# Side-chain chemistry in a minibinder for ribosomal protein bS16

The target is small ribosomal subunit protein bS16 from Chlamydiota.

Target sequence: MAVKIRLRQQGRTNRQTYRLVACDTHVKRDGKYLDNLGWYDPFMAENNAKLNEEKTLHWLNLGAEMTHEAKQLIARVAPGIIKQWNDKREARKVKLAAKRRANRKKSAEPAKETGSKKSAK

Starting binder: SDEIEEEFEDFIIRLLMKGEDRFQKYLKKLKDPDERREMERFFVKQMRKFYRRYKRMKKRDFNGEMSFEEAEKYLEKILDRVSEMLKRKFFQ

The predicted pose of the binder on its target:
């Protein structure tokens, strides 16, 4: 399941706010979302956004992607979340590169360790 | 058209955040609580007018009258005007 964290309109035409949600990228026509992560009201002068940090980290740790605007909002309200997320991605890149390097070494050493074919005789 | 509407909504959110960042920069320069409240009310009023114009453009212009790129440039100019009005009203 591909999960995206994004801002989605809510409220009345004259009083628009945005909800930060985790949603399935393939089910956007039904308007259903998997989890409510917070809100953003650009028409409030102070305290105009709120974020559930535990829920947001939960979905990010499960591999959810963020839209550009959702990332900006999270960075404003809870910058530690963005730092944790970047650190985790960087660690994954290093792990994958090491795995690919190891796989290349395996492919370069064929058949030296196939002594079991000799014993079949 | 659903894809264009989502892109435009994401763009308008970026502009709203940009306008807010500029506003906060100016608000920091005011120390008098009454002036700060006046600037807050003025900013909110201007941003609501800006958002209403976006909603009208979205309803009309996505019927083929204006390209998405043209609408983006127009809305950026209106946001710049809000910034100019803030400067004139509170720092002139």
């Amino acid at each position: 399941m591909a999960v995206k964290i994004r801002l989605r309109q809510q409220g009345r035409t004259n009083r628009q706010t945005y909800r930060l949600v985790a949603c399935d990228t393939h089910v956007k026509r039904d308007g259903k979302y998997l989890d409510n992560l917070g809100w953003y009201d650009p028409f409030m002068a102070e305290n105009n956004a709120k974020l559930n940090e535990e829920k947001t980290l939960h979905w990010l740790n499960l591999g959810a992607e963020m839209t550009h605007e959702a990332k900006q909002l999270i960075a404003r309200v809870a910058p530690g979340i963005i730092k944790q997320w970047n650190d985790k991605r960087e660690a994954r890149k290093v792990k994958l590169a090491a795995k690919r390097r190891a796989n290349r070494k395996k492919s370069a050493e064929p058949a030296k360790e196939t002594g079991s074919k000799k014993s079949a005789k | 058209s659903d894809e264009i509407e989502e892109e435009f909504e994401d763009f308008i959110i970026r502009l709203l955040m940009k306008g807010e960042d500029r506003f906060q920069k100016y608000l920091k320069k005011l120390k008098d609580p009454d002036e700060r409240r006046e600037m807050e009310r003025f900013f909110v009023k201007q941003m609501r007018k800006f958002y209403r114009r976006y909603k009208r453009m979205k309803k009309r212009d996505f019927n083929g009258e204006m390209s998405f790129e043209e609408a983006e440039k127009y809305l950026e100019k209106i946001l710049d005007r809000v910034s100019e009005m803030l400067k004139r009203k509170f720092f002139q």

All structures and binding changes described here are computational predictions rather than experimental observations.

## The edges of the interface

The first mutant of the starting design, our initial baseline, is D10E+Y51F. Binder D10, in helix 1, forms a salt bridge with target R6 and lies against target E69. Binder Y51, in helix 2, hydrogen-bonds to target Q9 and Y18 and rests on Q16 and F43. The mutant is a poorer predicted binder. E10 loses the salt bridge, and F51 keeps the packing without the hydrogen bonds. Either loss could be responsible.

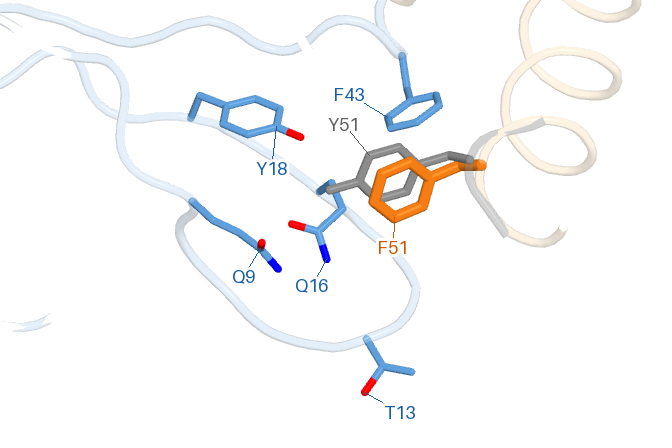
Y51F is shown near target Q9, Q16, Y18 and F43, with the old side chain gray, the new one orange and target residues blue. In every panel, a dashed line is a polar contact in that particular model; the discussion ignores those that don't recur across predictions.

E40P replaces a helix 2 glutamate that touches target A45 and sits near the like-charged E46. The calculation strongly disfavors it. P40 makes no lasting contact, the binder shifts, and its M17 and D21 lose interactions with target R76. Proline lacks the backbone NH that a helix uses for hydrogen bonding, so a distorted helix may explain these distant effects.

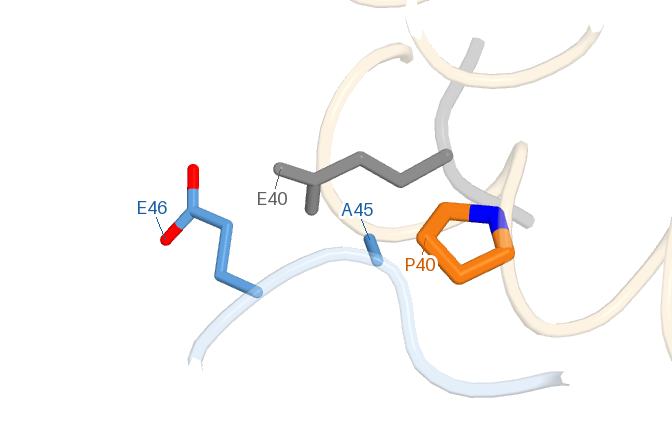
E40P is shown beside target A45 and E46.

K55S shortens a helix 2 lysine that only grazes target Q9 and Q16. Predicted binding is essentially unchanged, and the baseline stays. S55 has no persistent partner, suggesting that this position contributes little.

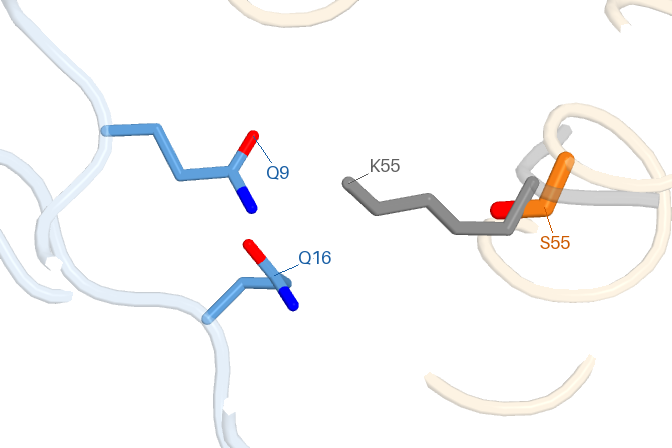
K55S is shown near target Q9 and Q16.

## Helix 1 against target E69 to R76

D10H+M17V alters the aspartate paired with target R6 and a helix 1 methionine nestled among target Y40, Q72, L73 and R76. This is a much poorer predicted binder, with no reliable placement on the target. Losing the charge may matter, as may swapping a long, flexible side chain for a short, branched one, but the effects cannot be separated.

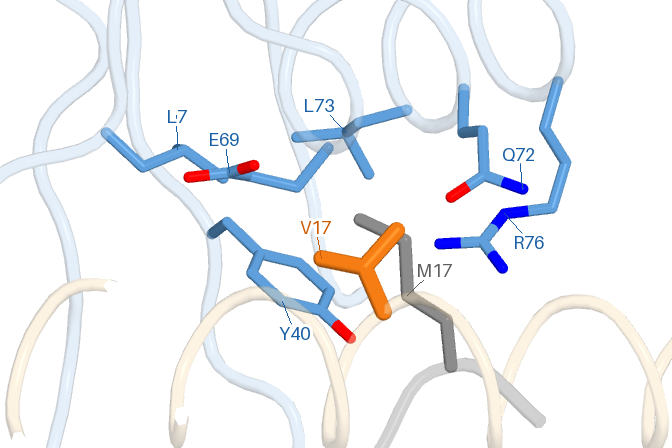
M17V is shown among target Y40, Q72, L73 and R76.

E9L+R14L puts leucines in place of binder E9, which touches target Q9, and binder R14, which forms a salt bridge with target E69. The pair is heavily disfavored by the calculation. L9 still meets Q9 and L14 lies against target H68 and E69, but the salt bridge is gone, as is one between binder E6 and target R6. Nonpolar contact seems a poor substitute for charge pairing here.

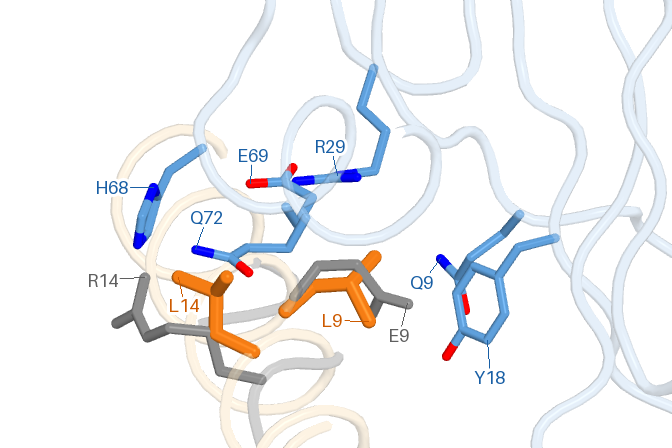
E9L+R14L is shown with target Q9, H68 and E69.

R14W changes only the arginine paired with target E69. The result is a far poorer predicted binder. W14 leans on target H68 instead, which suggests that aromatic bulk cannot replace a flexible, positive side chain beside E69.

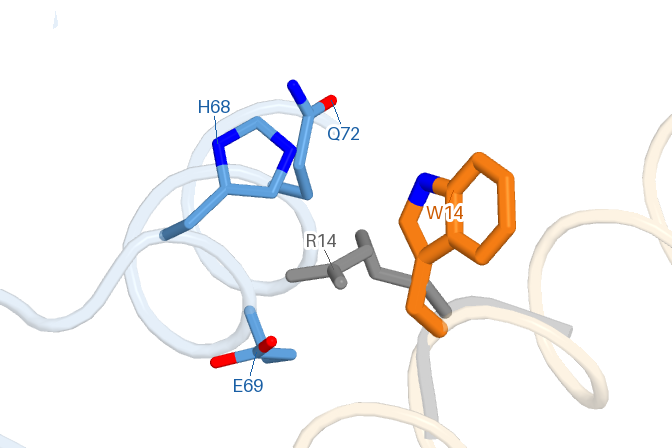
R14W is shown near target H68, E69 and Q72.

M17D places an acid where the binder's methionine meets target Y40, Q72, L73 and R76. The calculation disfavors it by a wide margin and finds no dependable bound arrangement. Although R76 is positive, a short carboxylate probably cannot fill this partly nonpolar site or repay the cost of shedding water.

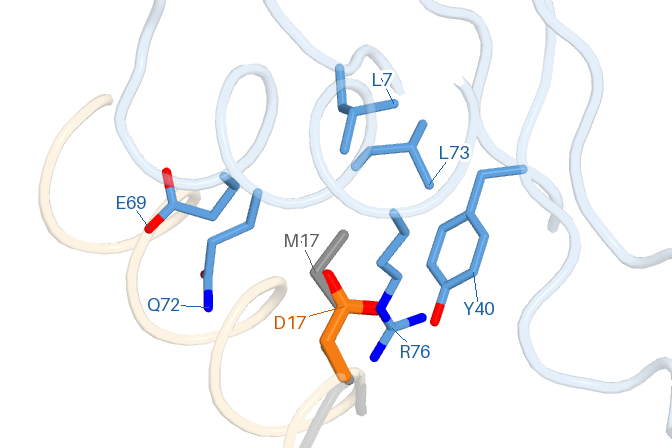
M17D is laid onto the earlier design's pose, among target Y40, Q72, L73 and R76.

M17N+V44P changes that same methionine along with binder V44, which rests on target F43 from helix 2. It is a much poorer predicted binder, and its position on the target is uncertain. A short polar side chain at 17 and a proline within a helix are both plausible causes.

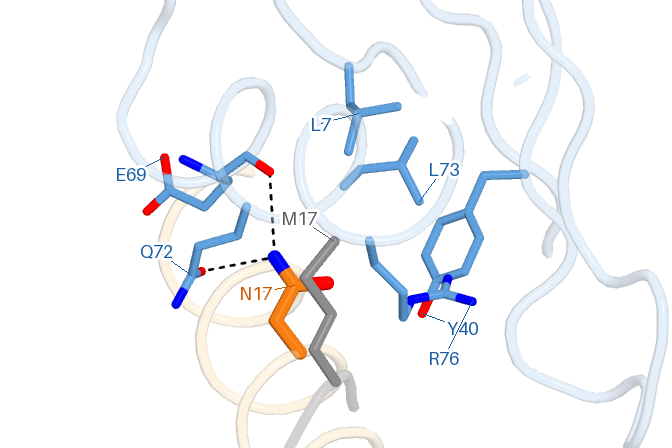
M17N is shown with target Y40, Q72, L73 and R76.

## The target's F43 loop and the neighboring surface

D34K+E40K reverses two charges in helix 2. Binder D34 has no regular partner, while E40 touches target A45 near the acidic E46. The mutant is a better predicted binder and becomes the baseline. K40 keeps the A45 contact and forms a salt bridge with E46, and binder V44 now reaches A45 too. Turning repulsion into attraction is the likely explanation, though K34, which still makes no lasting contact, could contribute through overall charge.

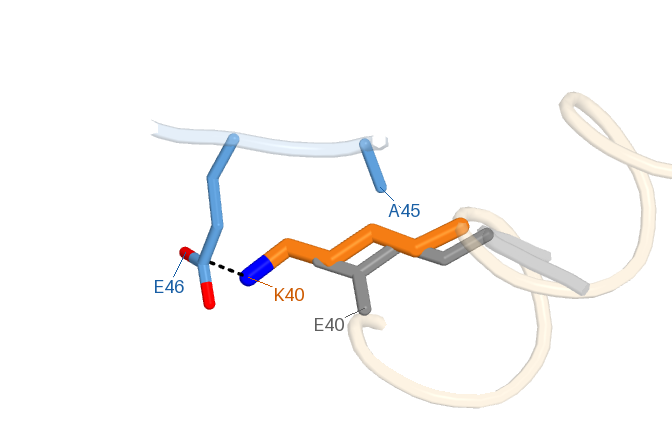
E40K is shown beside target A45 and E46.

With both lysines in place, R14Y+R48W replaces binder R14, the partner of target E69, and binder R48, which lies on target F43 from helix 2. The calculation strongly disfavors the combination. Y14 only brushes target E69 and Q72, and W48 meets target Q16 instead of F43. This fits a preference for arginine at 14, although W48 may share the blame.

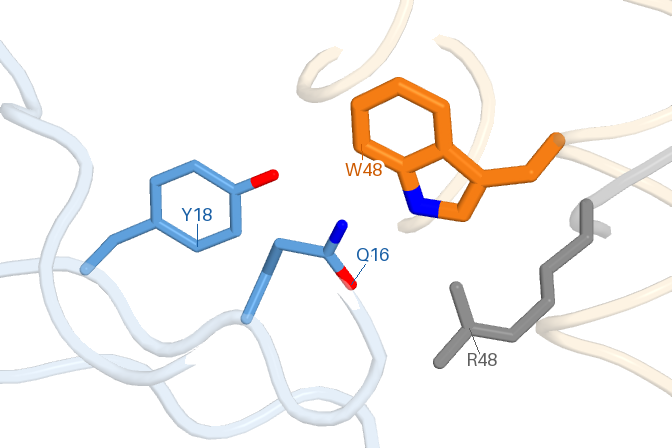
R48W is shown near target Q16 and Y18, with the old binder laid onto the new pose.

L16F enlarges a helix 1 leucine that contacts target P42 and F43. The calculation rates it about level with the baseline, and it is not kept. F16 retains both partners and adds target Y18. The site apparently accepts either hydrophobic side chain without rewarding the extra contact.

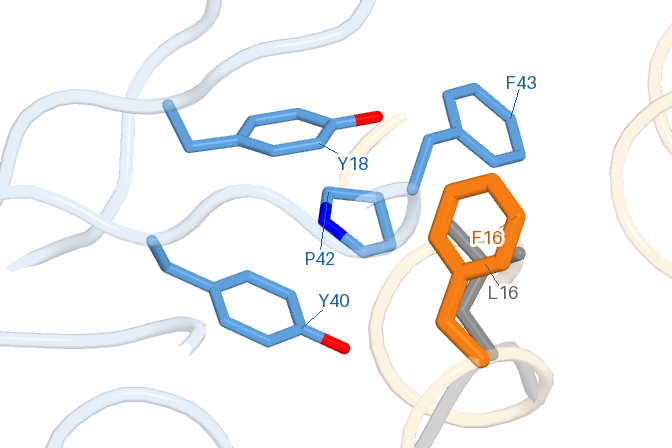
L16F is shown with target Y18, P42 and F43.

M17R+V44W replaces the methionine lodged by target Y40, Q72, L73 and R76 and the valine on target F43 and A45. A far poorer predicted binder results. R17 keeps only Q72 of its old neighbors and pairs with target E69, which loses its salt bridge to binder R14. W44 holds F43 but not A45. The new salt bridge thus seems to displace an existing one while sacrificing packing.

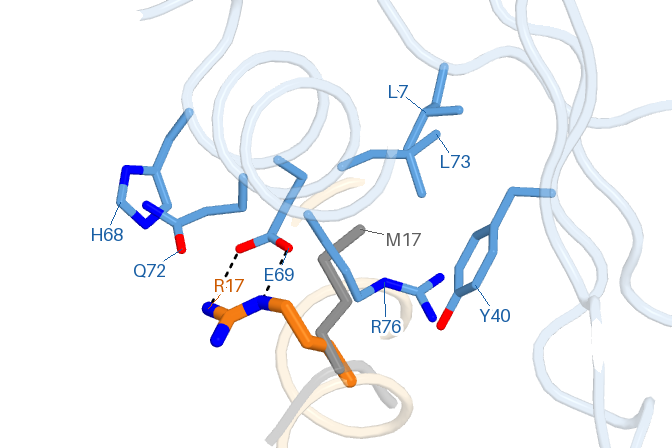
M17R is shown among target Y40, E69, Q72, L73 and R76.

M47A trims a helix 2 methionine that touches target F43. Predicted binding stays about the same, so the baseline keeps methionine. Alanine still contacts F43, implying that the longer side chain adds little at this position.

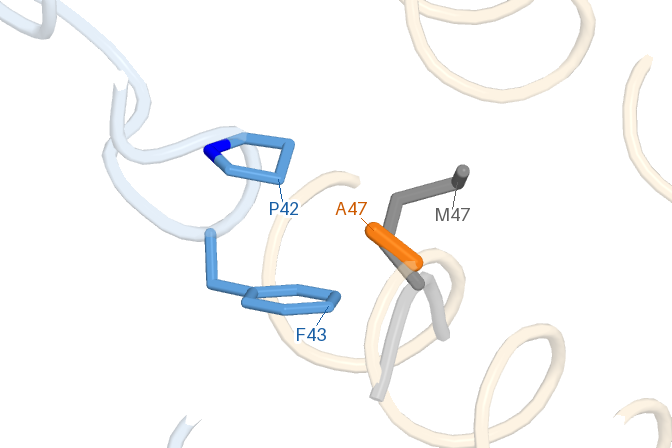
M47A is shown beside target P42 and F43.

E5N+Y51H changes binder E5, which lies against target R29 from helix 1, and binder Y51, which now rests on target Q16 and F43 without its original hydrogen bonds. The calculation disfavors this mutant. N5 scarcely reaches R29, H51 keeps both partners, and binder E9 loses a salt bridge to target R6. Removing an acid near arginines may be the cost, but the smaller ring could also matter.

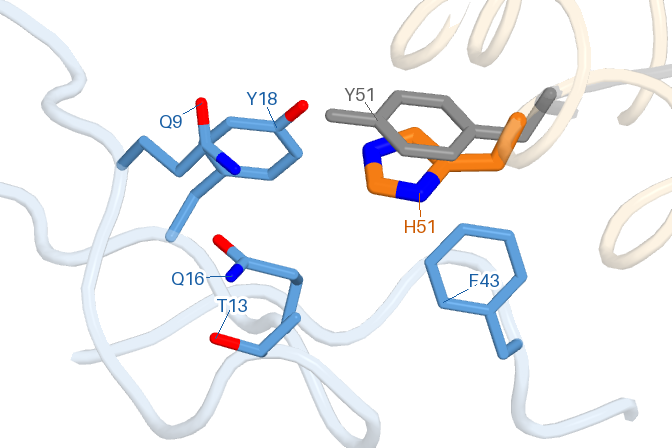
Y51H is shown near target Q9, Q16, Y18 and F43.

I13Y+V44P alters a helix 1 isoleucine seated against target L7, Y18 and E69, together with the valine on target F43 and A45. It is a much poorer predicted binder. Y13 adds contact with target Y40 and a hydrogen bond to the E69 backbone, yet P44 loses F43 and binder E6 parts from target R6. The tyrosine may crowd its site, or the proline may disturb helix 2.

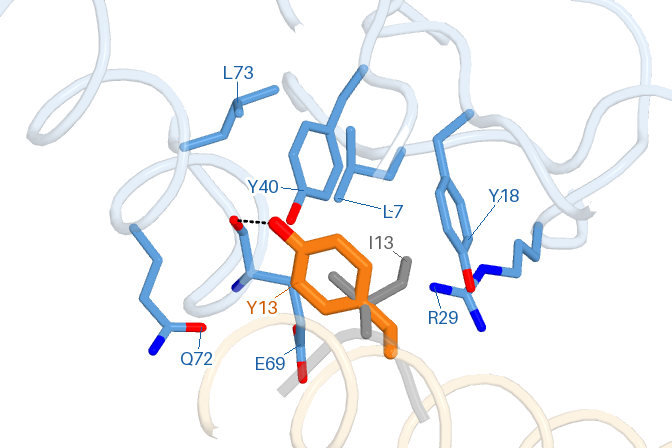
I13Y is shown among target L7, Y18, Y40 and E69.

## The basic patch around target R6

D10Q neutralizes the binder aspartate that pairs with target R6 while sitting close to the negative target E69. It is disfavored by the calculation. Q10 has no salt bridge and only skims E69. Since E10 also lost this bridge, the position probably needs aspartate's length as well as its charge, despite the neighboring acid.

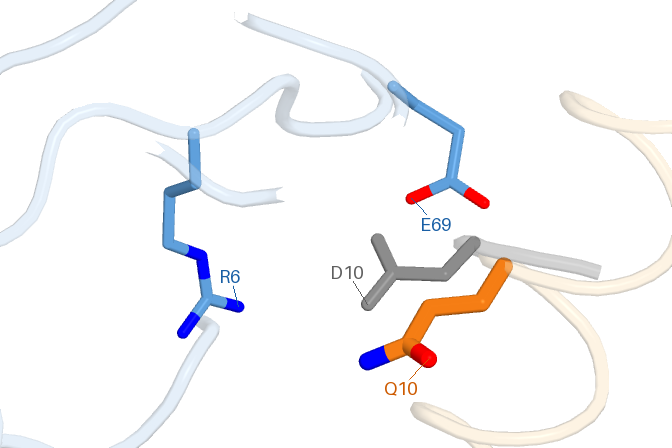
D10Q is shown with target R6 and E69.

E6D shortens a helix 1 glutamate that forms salt bridges with target K4 and R6 and touches R29. The calculation favors it, and it joins the two lysines in the baseline. D6 gives up K4 but pairs with target R6, R8 and R29, while binder E9 gains a bridge to R8. The charge is unchanged, so the benefit likely comes from placing the carboxylate better among the arginines.

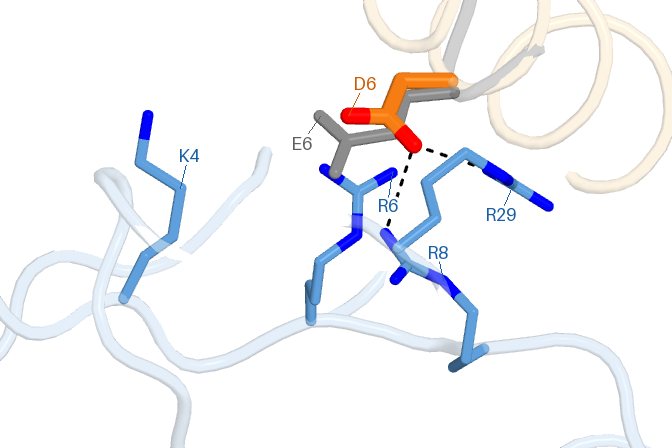
E6D is shown near target K4, R6, R8 and R29.

E9W+Y51M replaces binder E9, now paired with target R6, R8 and R29 and hydrogen-bonded to the Q9 backbone, and the tyrosine on target Q16 and F43. This mutant is a far poorer predicted binder. W9 touches only Q9, M51 touches only F43, and binder D2, E5 and D6 also lose contacts. Disruption of the charged network is a likely cause, with a possible contribution from the lost ring at 51.

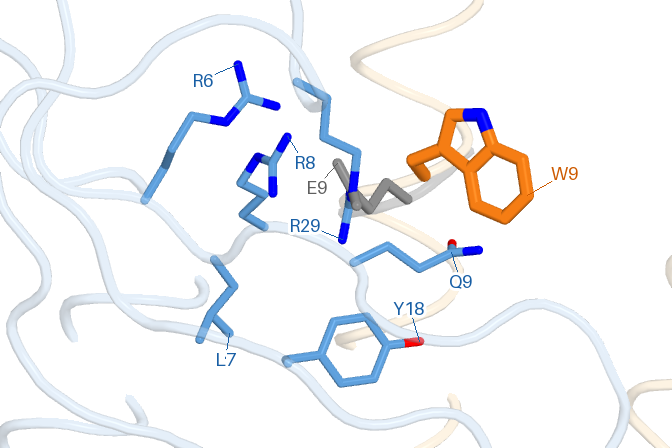
E9W is shown with target R6, R8, Q9 and R29.

## What bS16 wants from a binder

The best design overall is D34K+E40K+E6D, a better predicted binder than the start, with a confidently modelled interface.

Final binder: SDEIEDEFEDFIIRLLMKGEDRFQKYLKKLKDPKERREMKRFFVKQMRKFYRRYKRMKKRDFNGEMSFEEAEKYLEKILDRVSEMLKRKFFQ

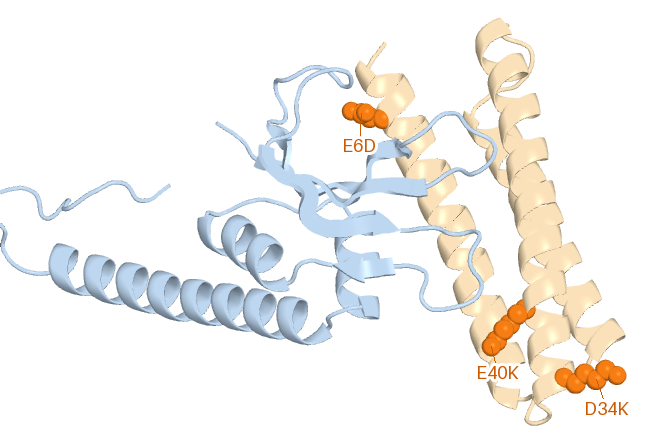
The final complex is shown with the target pale blue, the binder pale orange and the side chains that differ from the start as orange spheres.

The predictions favor acids early in binder helix 1, facing target R6, R8 and R29: aspartate at 6 and 10, and probably glutamate at 9. Further along, they favor arginine at 14 beside target E69 and methionine at 17 against target Y40, Q72, L73 and R76. Binder I13 adds nonpolar packing, and the untested E20 and D21 pair with target R76.

On helix 2, the favored design offers lysine at 40 to target E46, with valine at 44 and tyrosine at 51 against target F43, although these preferences come from paired substitutions. The binder tolerates phenylalanine at 16, alanine at 47 and serine at 55 with no clear predicted gain.

The calculations argue against prolines in helix 2, short or charged residues at 17, hydrophobic replacements at 14, and removing acids that face the target's arginines. Added contact alone does not reliably improve predicted binding, whereas both favored mutants improve the match between opposite charges.